The target is glutaredoxin-dependent peroxiredoxin from land plants (Embryophyta).

Target sequence: MASSSVILKRTAMMRSMVNGFQASRAYASVAVGSDLISAAPDVSLQKARSWDDGVSSKFATSSLKDIFKDKKIVIFGLPGAYTGVCSAQHVPSYKKNIDKFKAKGIDSVICVAVNDPYVLNGWAEKLQANEDIEFYGDFDGSFHKKLDLSIDLSAALLGPRSHRWSAYVVDGKIKALNVEKAPSEFEVSGGDVILDQI

Starting minibinder sequence: GSVEIEQEESVVVVRFGDDRVELLLSSENDAELVYEMLEPGGEKVVKELIEVLKESGLYDATVEDLRNNPELAREQKEAVAQVLRQNI

Backbone model:
């Protein structure tokens, strides 16, 4: 909720009703208890990589089964590489907690975004997070679409992207899921919050 | 001063203290996103928006000005997008 220094008004009744319906996340496709592997068997993600891997390198495309089967995963999604909150707050909140995640038996900490794997690799290196966090691209947005976490950020000149969120996933099953109310918010999806949910 | 944000169709009007700005977005959906992103950001994001519009010479643009000058409207949308990306 906005602070007392902010007065927010909506004058369009239909927009307010639509926002409440969509903003309430009444979408039923994925929730705590859902199995990501069975819910999205045809979805794959692209592990971040550099052009320096050469022209003969093979693209690594991973199914959700490859990523989540028999694993304890902390995964977070965000609107995209190089943007403000994503870079200054969201990724760093996981980086600073890596040892604590390991101590709780987390096999991998994953960042996923609707970006290609090359831009994600460069961003991960710039944040010095590439050795702590595995970065994956949802290049066509299909992963986030299945989770009903897609958002159109055309007003930011970013196009189709994702909401900001985090989840704790055990053997493909979602045990905790946190979704921010807006892509500018950073209240529930950070590393400190998910750490207390493991 | 308090922040007041109003949206109708593709238009967003922001008031903060003595400052008032009018935004014309490309669609009602874009205006809705802007409204929602400014709502939780409150004073900080609104101050950044007002400052960028002042620095860019866009502070005084009315919705009528923007509807009548597509180049001005495009410049405003780019300034808005800059602020949004910094806060995403």
């Amino acid at each position: 909720m906005a602070s007392s220094s902010v007065i927010l008004k909506r004058t369009a009744m239909m927009r307010s009703m639509v926002n409440g319906f969509q903003a309430s996340r009444a979408y039923a496709s994925v929730a705590v208890g859902s199995d990501l592997i069975s819910a999205a068997p045809d979805v794959s993600l692209q592990k971040a990589r550099s052009w320096d891997d050469g022209v003969s390198s093979k693209f690594a495309t991973s199914s959700l089964k490859d990523i989540f089967k028999d694993k304890k995963i902390v995964i977070f999604g965000l609107p995209g590489a190089y943007t403000g909150v994503c870079s200054a707050q969201h990724v760093p909140s996981y980086k600073k907690n890596i040892d604590k995640f390991k101590a709780k038996g987390i096999d991998s900490v994953i960042c996923v975004a609707v970006n290609d794997p090359y831009v994600l690799n460069g961003w991960a290196e710039k944040l010095q997070a590439n050795e702590d966090i595995e970065f994956y691209g949802d290049f066509d947005g299909s992963f986030h679409k299945k989770l009903d976490l897609s958002i159109d950020l055309s007003a930011a000149l970013l196009g189709p992207r994702s909401h900001r969120w985090s989840a704790y996933v055990v053997d493909g099953k979602i045990k905790a899921l946190n979704v921010e109310k807006a892509p500018s918010e950073f209240e529930v999806s950070g590393g400190d919050v998910i750490l207390d949910q493991i | 001063g308090s922040v007041e944000i109003e949206q109708e169709e593709s238009v967003v009007v922001v008031r903060f203290g003595d400052d008032r700005v009018e935004l014309l977005l490309s669609s009602e959906n874009d205006a809705e996103l802007v409204y929602e992103m400014l709502e939780p950001g409150g004073e900080k994001v609104v101050k950044e928006l007002i400052e960028v519009l002042k620095e860019s010479g866009l502070y005084d643009a009315t919705v009528e000005d923007l509807r009548n000058n597509p180049e001005l409207a495009r410049e405003q949308k780019e300034a808005v997008a800059q602020v949004l990306r910094q806060n995403i």

Everything said here about structures and binding comes from computed predictions, not from measurements.

Q: What happens when the binder takes the mutations Pro40→Lys and Ala81→Val?

A: Predicted affinity falls sharply. In helix 1, Pro40 rests against the target's Glu185, whereas lysine lies against target Ala182. In helix 4, valine keeps alanine's contacts with target Ala156 and Leu157, but the binder shifts. The branched side chain may crowd that spot, though neither mutation is tested alone. The starting design remains the parent sequence, the best so far and the basis for the next trial.

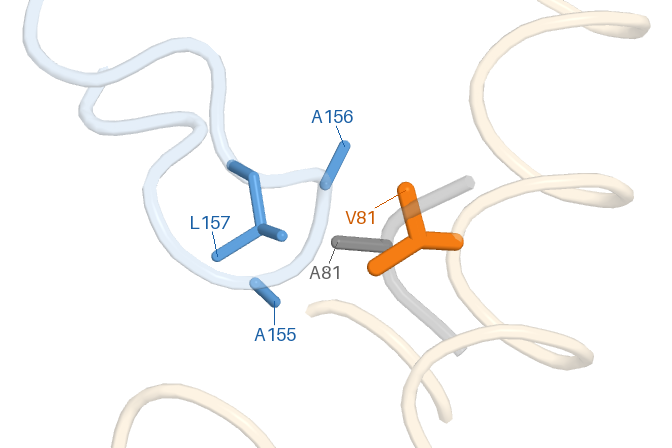
Ala81→Val beside target Ala155, Ala156 and Leu157, with the old side chain gray, the new one orange and target residues blue. Here and below, any dashes link polar atoms that lie close in one sampled model; some don't hold up in repeat predictions, and the text doesn't count them.

Q: How do Glu28→Gln, Glu43→Arg and Lys77→Phe fare?

A: The modelled interface deteriorates. Binder positions 28 and 43 have no lasting target contact either way. In helix 4, Lys77 only grazes target Ala155, while phenylalanine settles against it and Leu157. However, the binder moves and its Glu32 loses a salt bridge to target Arg15, so the added packing comes with losses elsewhere.

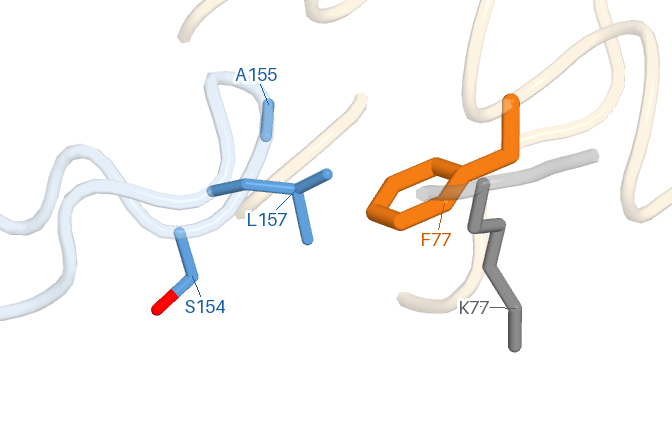
Lys77→Phe with target Ser154, Ala155 and Leu157.

Q: What about Ser2→Ile, Val3→Leu and Leu84→Arg?

A: Predicted affinity falls steeply. The new N-terminal side chains brush target Ile7 and meet target Leu8, respectively. In helix 4, Leu84 covers target Ala155 and Ala156, but arginine keeps only Ala156, and the binder repositions. A charged group plausibly suits these small nonpolar residues less well than leucine does.

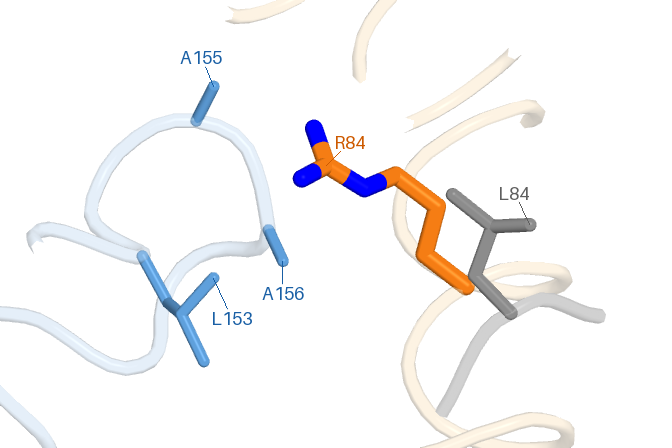
Leu84→Arg with target Leu153, Ala155 and Ala156.

Q: What do Asp30→Ser and Glu39→Arg do in helix 1?

A: The modelled interface deteriorates. Serine removes a negative charge close to the target's Asp152, but also gives up most of aspartate's contact with target Ala155. Binder position 39 finds no steady partner with either side chain. The lost packing may matter more than the relief from repulsion.

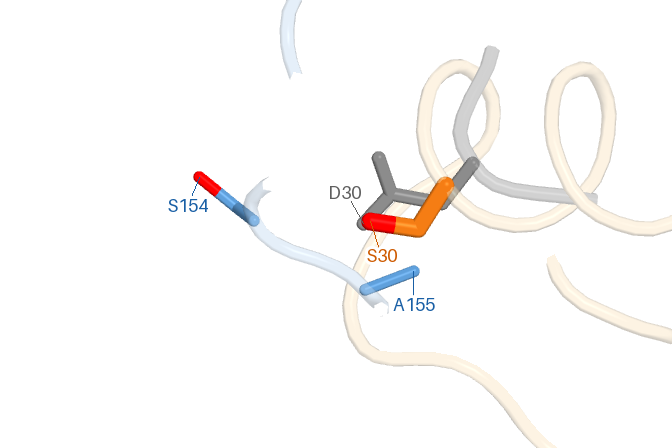
Asp30→Ser with target Ser154 and Ala155.

Q: How does the design respond to Met37→Ser, Arg85→Asn and Gln86→Met?

A: Its predicted affinity falls. Met37 in helix 1 lies across target Pro183 and Ser184, while serine scarcely reaches Ser184. In helix 4, Asn85 retains a hydrogen bond to the backbone of target Ala156, but loses arginine's packing against Ala156 and Leu158 and its backbone bond to target Gly84. Binder position 86 stays marginal. Shortening the side chains at 37 and 85 probably leaves useful surface uncovered.

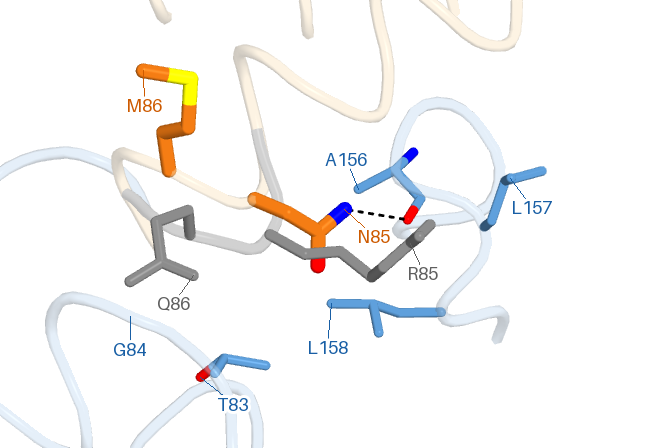
Arg85→Asn and Gln86→Met with target Gly84, Ala156 and Leu158.

Q: Where do Asn29→Ile and Glu78→Asp lead?

A: To a fall in predicted affinity. In helix 1, isoleucine presses against target Asp152, which asparagine only skims. In helix 4, Asp78 picks up a faint contact with target Leu157. Covering a carboxylate with hydrocarbon could be costly, but the contacts offer no firm explanation.

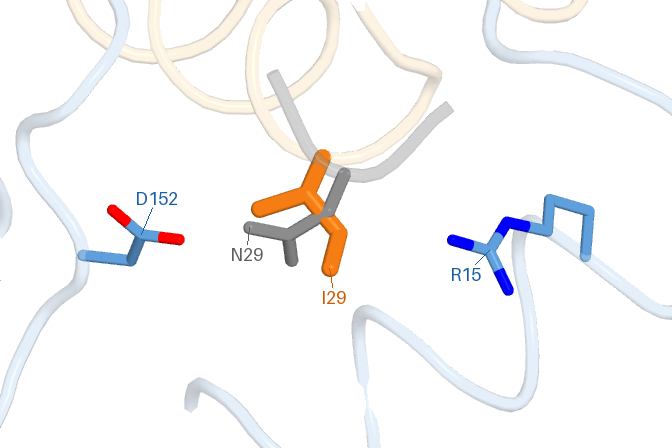
Asn29→Ile with target Arg15 and Asp152.

Q: What comes of Glu28→Asp and Pro40→Asn?

A: Predicted affinity holds about level, and the parent sequence stays. The binder's loop residue 28 remains out of contact. Asn40 exchanges proline's packing against target Glu185 for light touches on Ala182, Ser184 and Glu185. The salt bridge from binder Glu32 to target Arg15 also disappears, suggesting that it is dispensable.

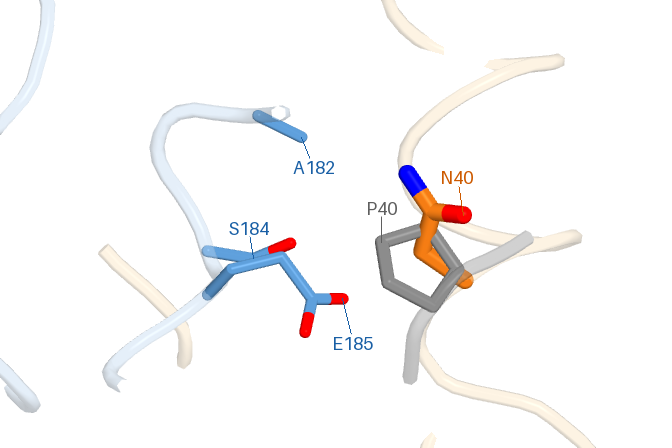
Pro40→Asn with target Ala182, Ser184 and Glu185.

Q: And Glu36→Asp together with Pro40→Arg?

A: Predicted affinity rises. Arg40 stretches along target Lys181, Ala182 and Glu185 and forms a salt bridge with Glu185, which proline cannot do. A helical turn away, Asp36 trades glutamate's hydrogen bond to target Asn19 for a salt bridge with target Arg15, replacing the one from binder Glu32. Either charge pairing could account for the gain. Both mutations enter the parent sequence.

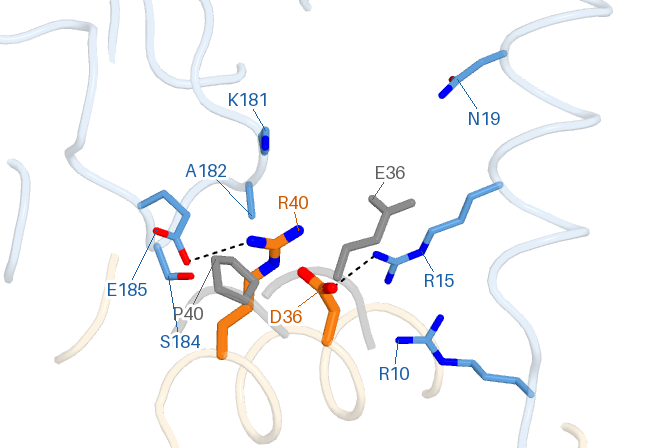
Pro40→Arg and Glu36→Asp with target Arg15, Asn19, Lys181, Ala182 and Glu185.

Q: What follows from Tyr35→Gln and Arg40→Asp?

A: The modelled interface deteriorates. In helix 1, Gln35 loses tyrosine's contact with target Arg10. Asp40 makes a hydrogen bond to target Ser184, but puts a negative charge beside Glu185 where a salt bridge had been, and the binder shifts. Repulsion is a likely contributor.

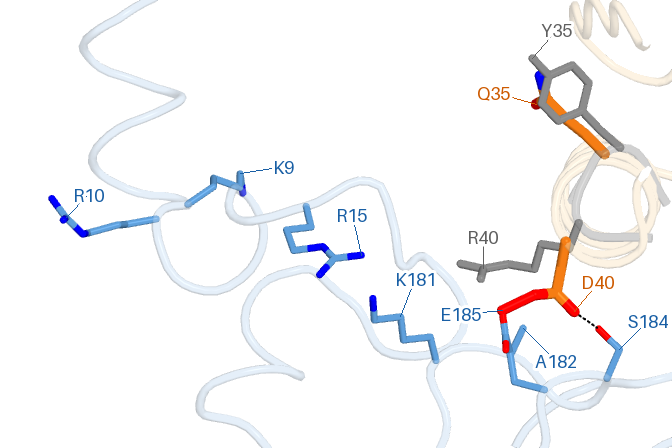
Arg40→Asp and Tyr35→Gln with target Arg10, Ser184 and Glu185.

Q: How does a trial of Arg40→Pro and Leu84→Ala turn out?

A: Predicted affinity falls. Proline still touches target Glu185, but has no salt bridge and no reach to Lys181 or Ala182. The binder's Ala84 keeps target Ala156 and lets go of Ala155. Both mutations thin out contacts, so they may share the cost.

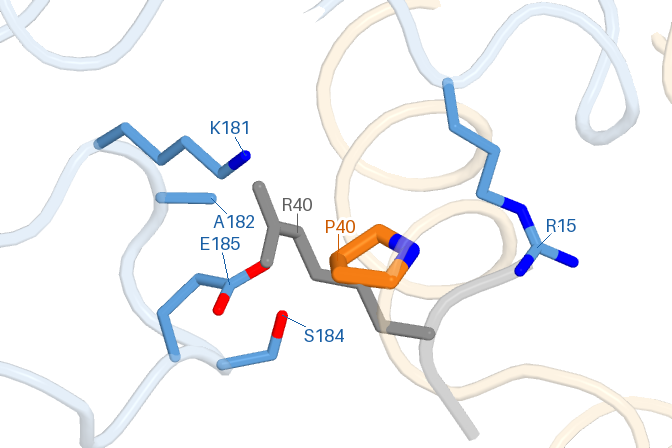
Arg40→Pro with target Lys181, Ala182 and Glu185.

Q: What if the binder receives Arg15→Phe, Arg20→Met and Arg85→Leu?

A: The modelled interface deteriorates badly. Binder positions 15 and 20, on strands 2 and 3, at most graze the target's N-terminus before or after. Leu85 still meets target Leu158, but the hydrogen bonds to target Gly84 and Ala156 vanish, along with the packing against Ala156, and the binder moves. This may loosen the anchoring of helix 4.

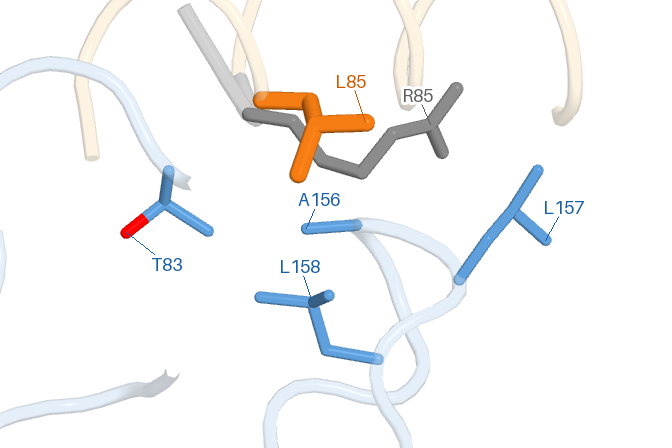
Arg85→Leu with target Thr83, Ala156, Leu157 and Leu158.

Q: What is the effect of Glu8→Asp, Glu32→Ala and Leu33→Phe?

A: The modelled interface improves. In helix 1, Leu33 contacts only target Leu153, whereas phenylalanine spans Phe21, Leu153 and Pro183. On strand 1, Asp8 gives up glutamate's hold on target Val6 and Ile7 and just brushes Thr11, while the binder's Ala32 drops a faint contact with target Arg10. The larger ring filling a hydrophobic patch is the likeliest reason, although it is not isolated. All three mutations join the parent sequence.

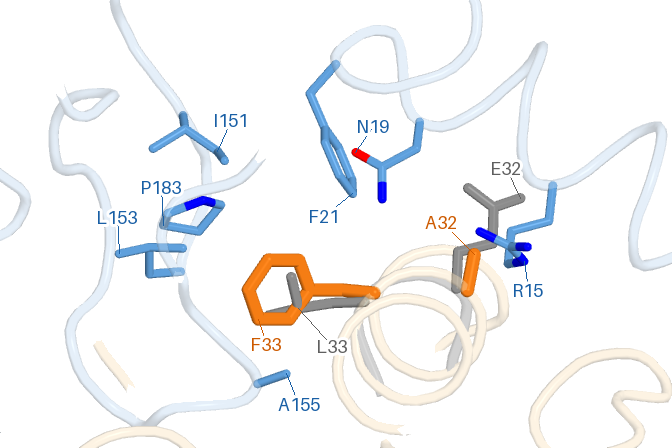
Leu33→Phe and Glu32→Ala with target Arg15, Phe21, Leu153 and Pro183.

Q: How do Ser2→Arg, Leu25→Met and Asn29→Ala compare with this parent sequence?

A: Predicted affinity is essentially unchanged, and none is kept. Arg2 just reaches target Ser5, binder loop position 25 stays clear of the target, and Ala29 sheds asparagine's glancing contacts with target Asn19 and Asp152. Such peripheral touches seem to count for little.

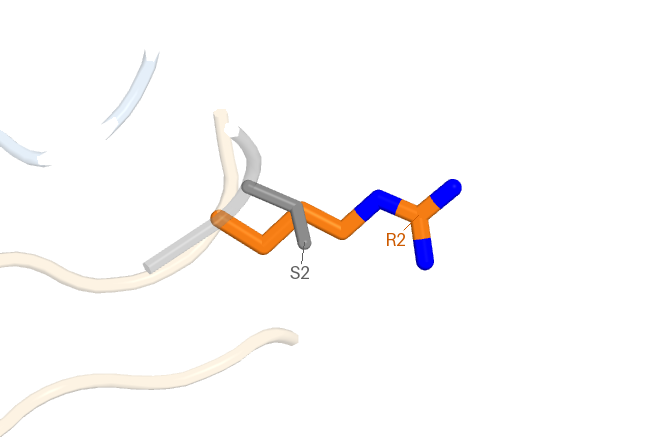
Ser2→Arg, with no target residue near enough to draw.

Q: What if Ser2→Arg and Leu25→Met come with Tyr35→Ala instead?

A: The modelled interface fares about the same, so the parent sequence stands. None of these positions holds a steady target contact before or after, though binder Met37 slips off target Ser184. Tyr35 no longer rests on target Arg10 in this parent sequence, which may be why its ring can be spared.

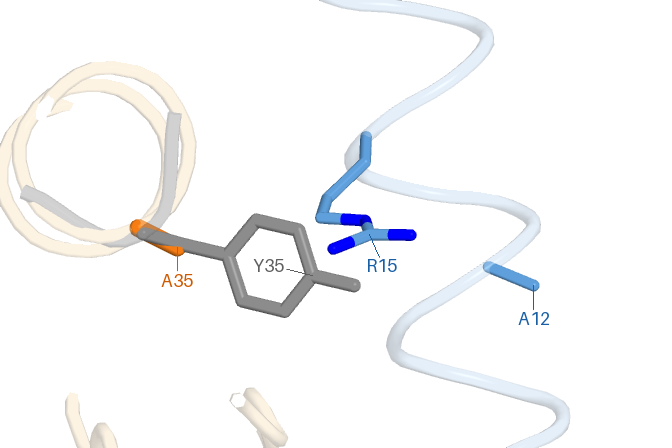
Tyr35→Ala with target Ala12 and Arg15.

Q: And Leu25→Met paired with Val34→Thr?

A: There is little change in predicted affinity, and neither mutation is carried forward. The binder shifts, and Met25 comes to skim target Ala155. In helix 1, threonine touches that alanine as lightly as valine does, consistent with their similar shapes.

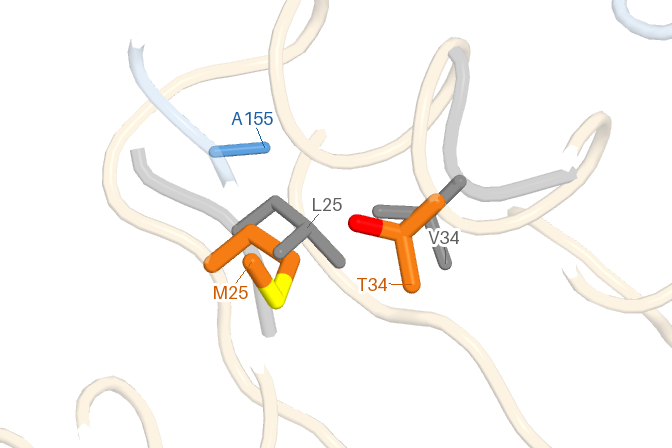
Val34→Thr and Leu25→Met with target Ala155.

Q: What do Asn29→Arg, Phe33→Leu and Tyr35→Val bring?

A: A large fall in predicted affinity. Arg29 gains a salt bridge with target Asp152 and Val35 meets target Arg10, yet Leu33 loses target Phe21 and Pro183, keeping only Leu153. This supports the inference that the aromatic ring matters more than those added contacts, though the other mutations could carry costs of their own.

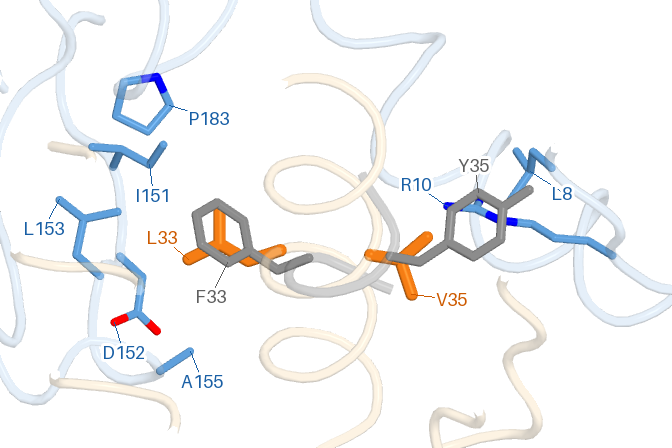
Phe33→Leu and Tyr35→Val with target Arg10, Leu153 and Pro183.

Q: How do Asn29→His, Leu84→Tyr and Arg85→Leu play out?

A: The modelled interface deteriorates. His29 adds a hydrogen bond to the backbone of target Asp152, and Tyr84 preserves contact with target Ala155 and Ala156. Leu85 keeps the packing and the backbone bond to target Gly84 this time, but its side chain cannot donate arginine's hydrogen bond to Ala156. Binder Phe33 and Met37 also part from target Pro183 and Ser184, respectively. These losses may outweigh new contacts with target Ile151 and Thr83.

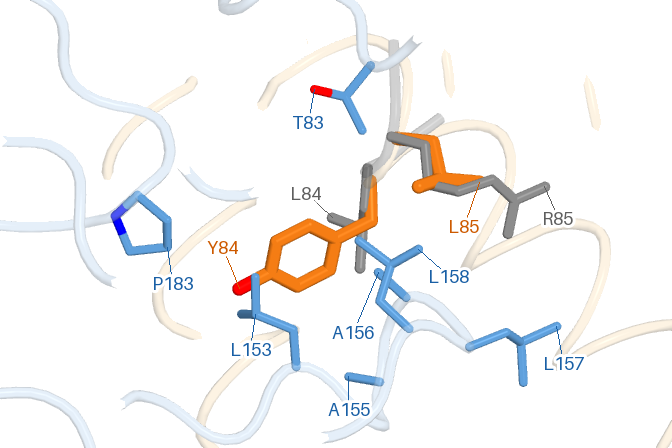
Arg85→Leu and Leu84→Tyr with target Ala155, Ala156 and Leu158.

Q: What results from Val13→Leu, Arg40→Ser and Ala81→Gly?

A: Predicted affinity falls a long way. Binder position 13, on strand 2, stays out of contact. Ser40 hydrogen-bonds to target Ser184 but forfeits the Glu185 salt bridge and the packing against Ala182. Gly81 only grazes target Ala155 and Ala156, where alanine sits against Ala156 and Leu157. Both losses plausibly contribute, and glycine may also destabilize helix 4.

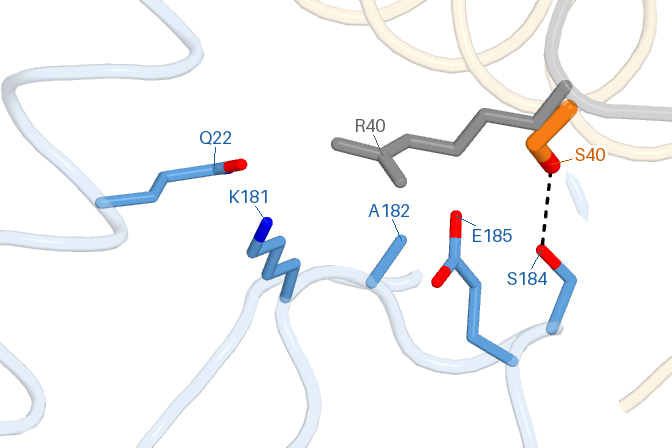
Arg40→Ser with target Ala182, Ser184 and Glu185.

The best design overall carries Glu8→Asp, Glu32→Ala, Leu33→Phe, Glu36→Asp and Pro40→Arg. Its predicted affinity is far above that of the start, and its interface is modelled with confidence.

Final sequence: GSVEIEQDESVVVVRFGDDRVELLLSSENDAAFVYDMLERGGEKVVKELIEVLKESGLYDATVEDLRNNPELAREQKEAVAQVLRQNI

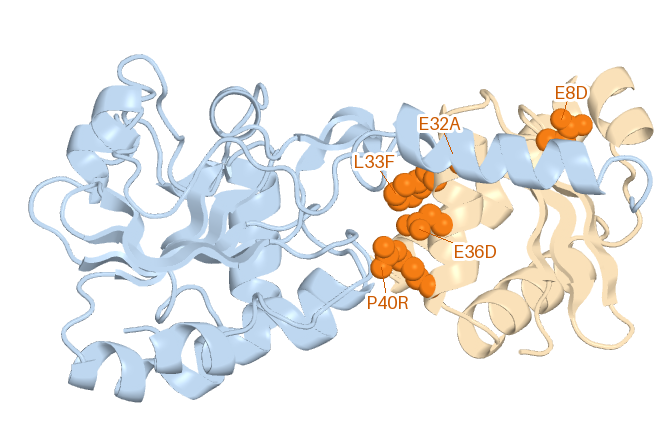
The final complex, with the target pale blue, the binder pale orange and side chains that differ from the start as orange spheres.

For this target, the predictions favor a binder that engages through helices 1 and 4. On helix 1, they favor an aromatic ring at position 33 to span target Phe21, Leu153 and Pro183, and arginine at 40 to pair with target Glu185. Lysine does not form that salt bridge in its one trial. Binder Asp30 and Met37 add packing, while Asp36 has no steady contact in the final model, leaving its role uncertain.

On helix 4, the models prefer a small alanine at 81 and a nonpolar leucine at 84 against the target's Ala155 to Leu157 stretch. Arginine at 85 supplies both a long packing surface and a hydrogen bond to the target's backbone. The binder's terminal Ile88, never mutated, rests on target Pro79 and uses its backbone to hydrogen-bond with target Val85, Cys86 and Arg164.

The predictions disfavor shrinking binder residues 30, 33 or 37, a short or acidic residue in place of Arg40, and the replacements tried at 81, 84 and 85. Extra contacts around the rim do not make up for a disturbed core in these models. Because every trial combines mutations, each preference for a single position remains an inference.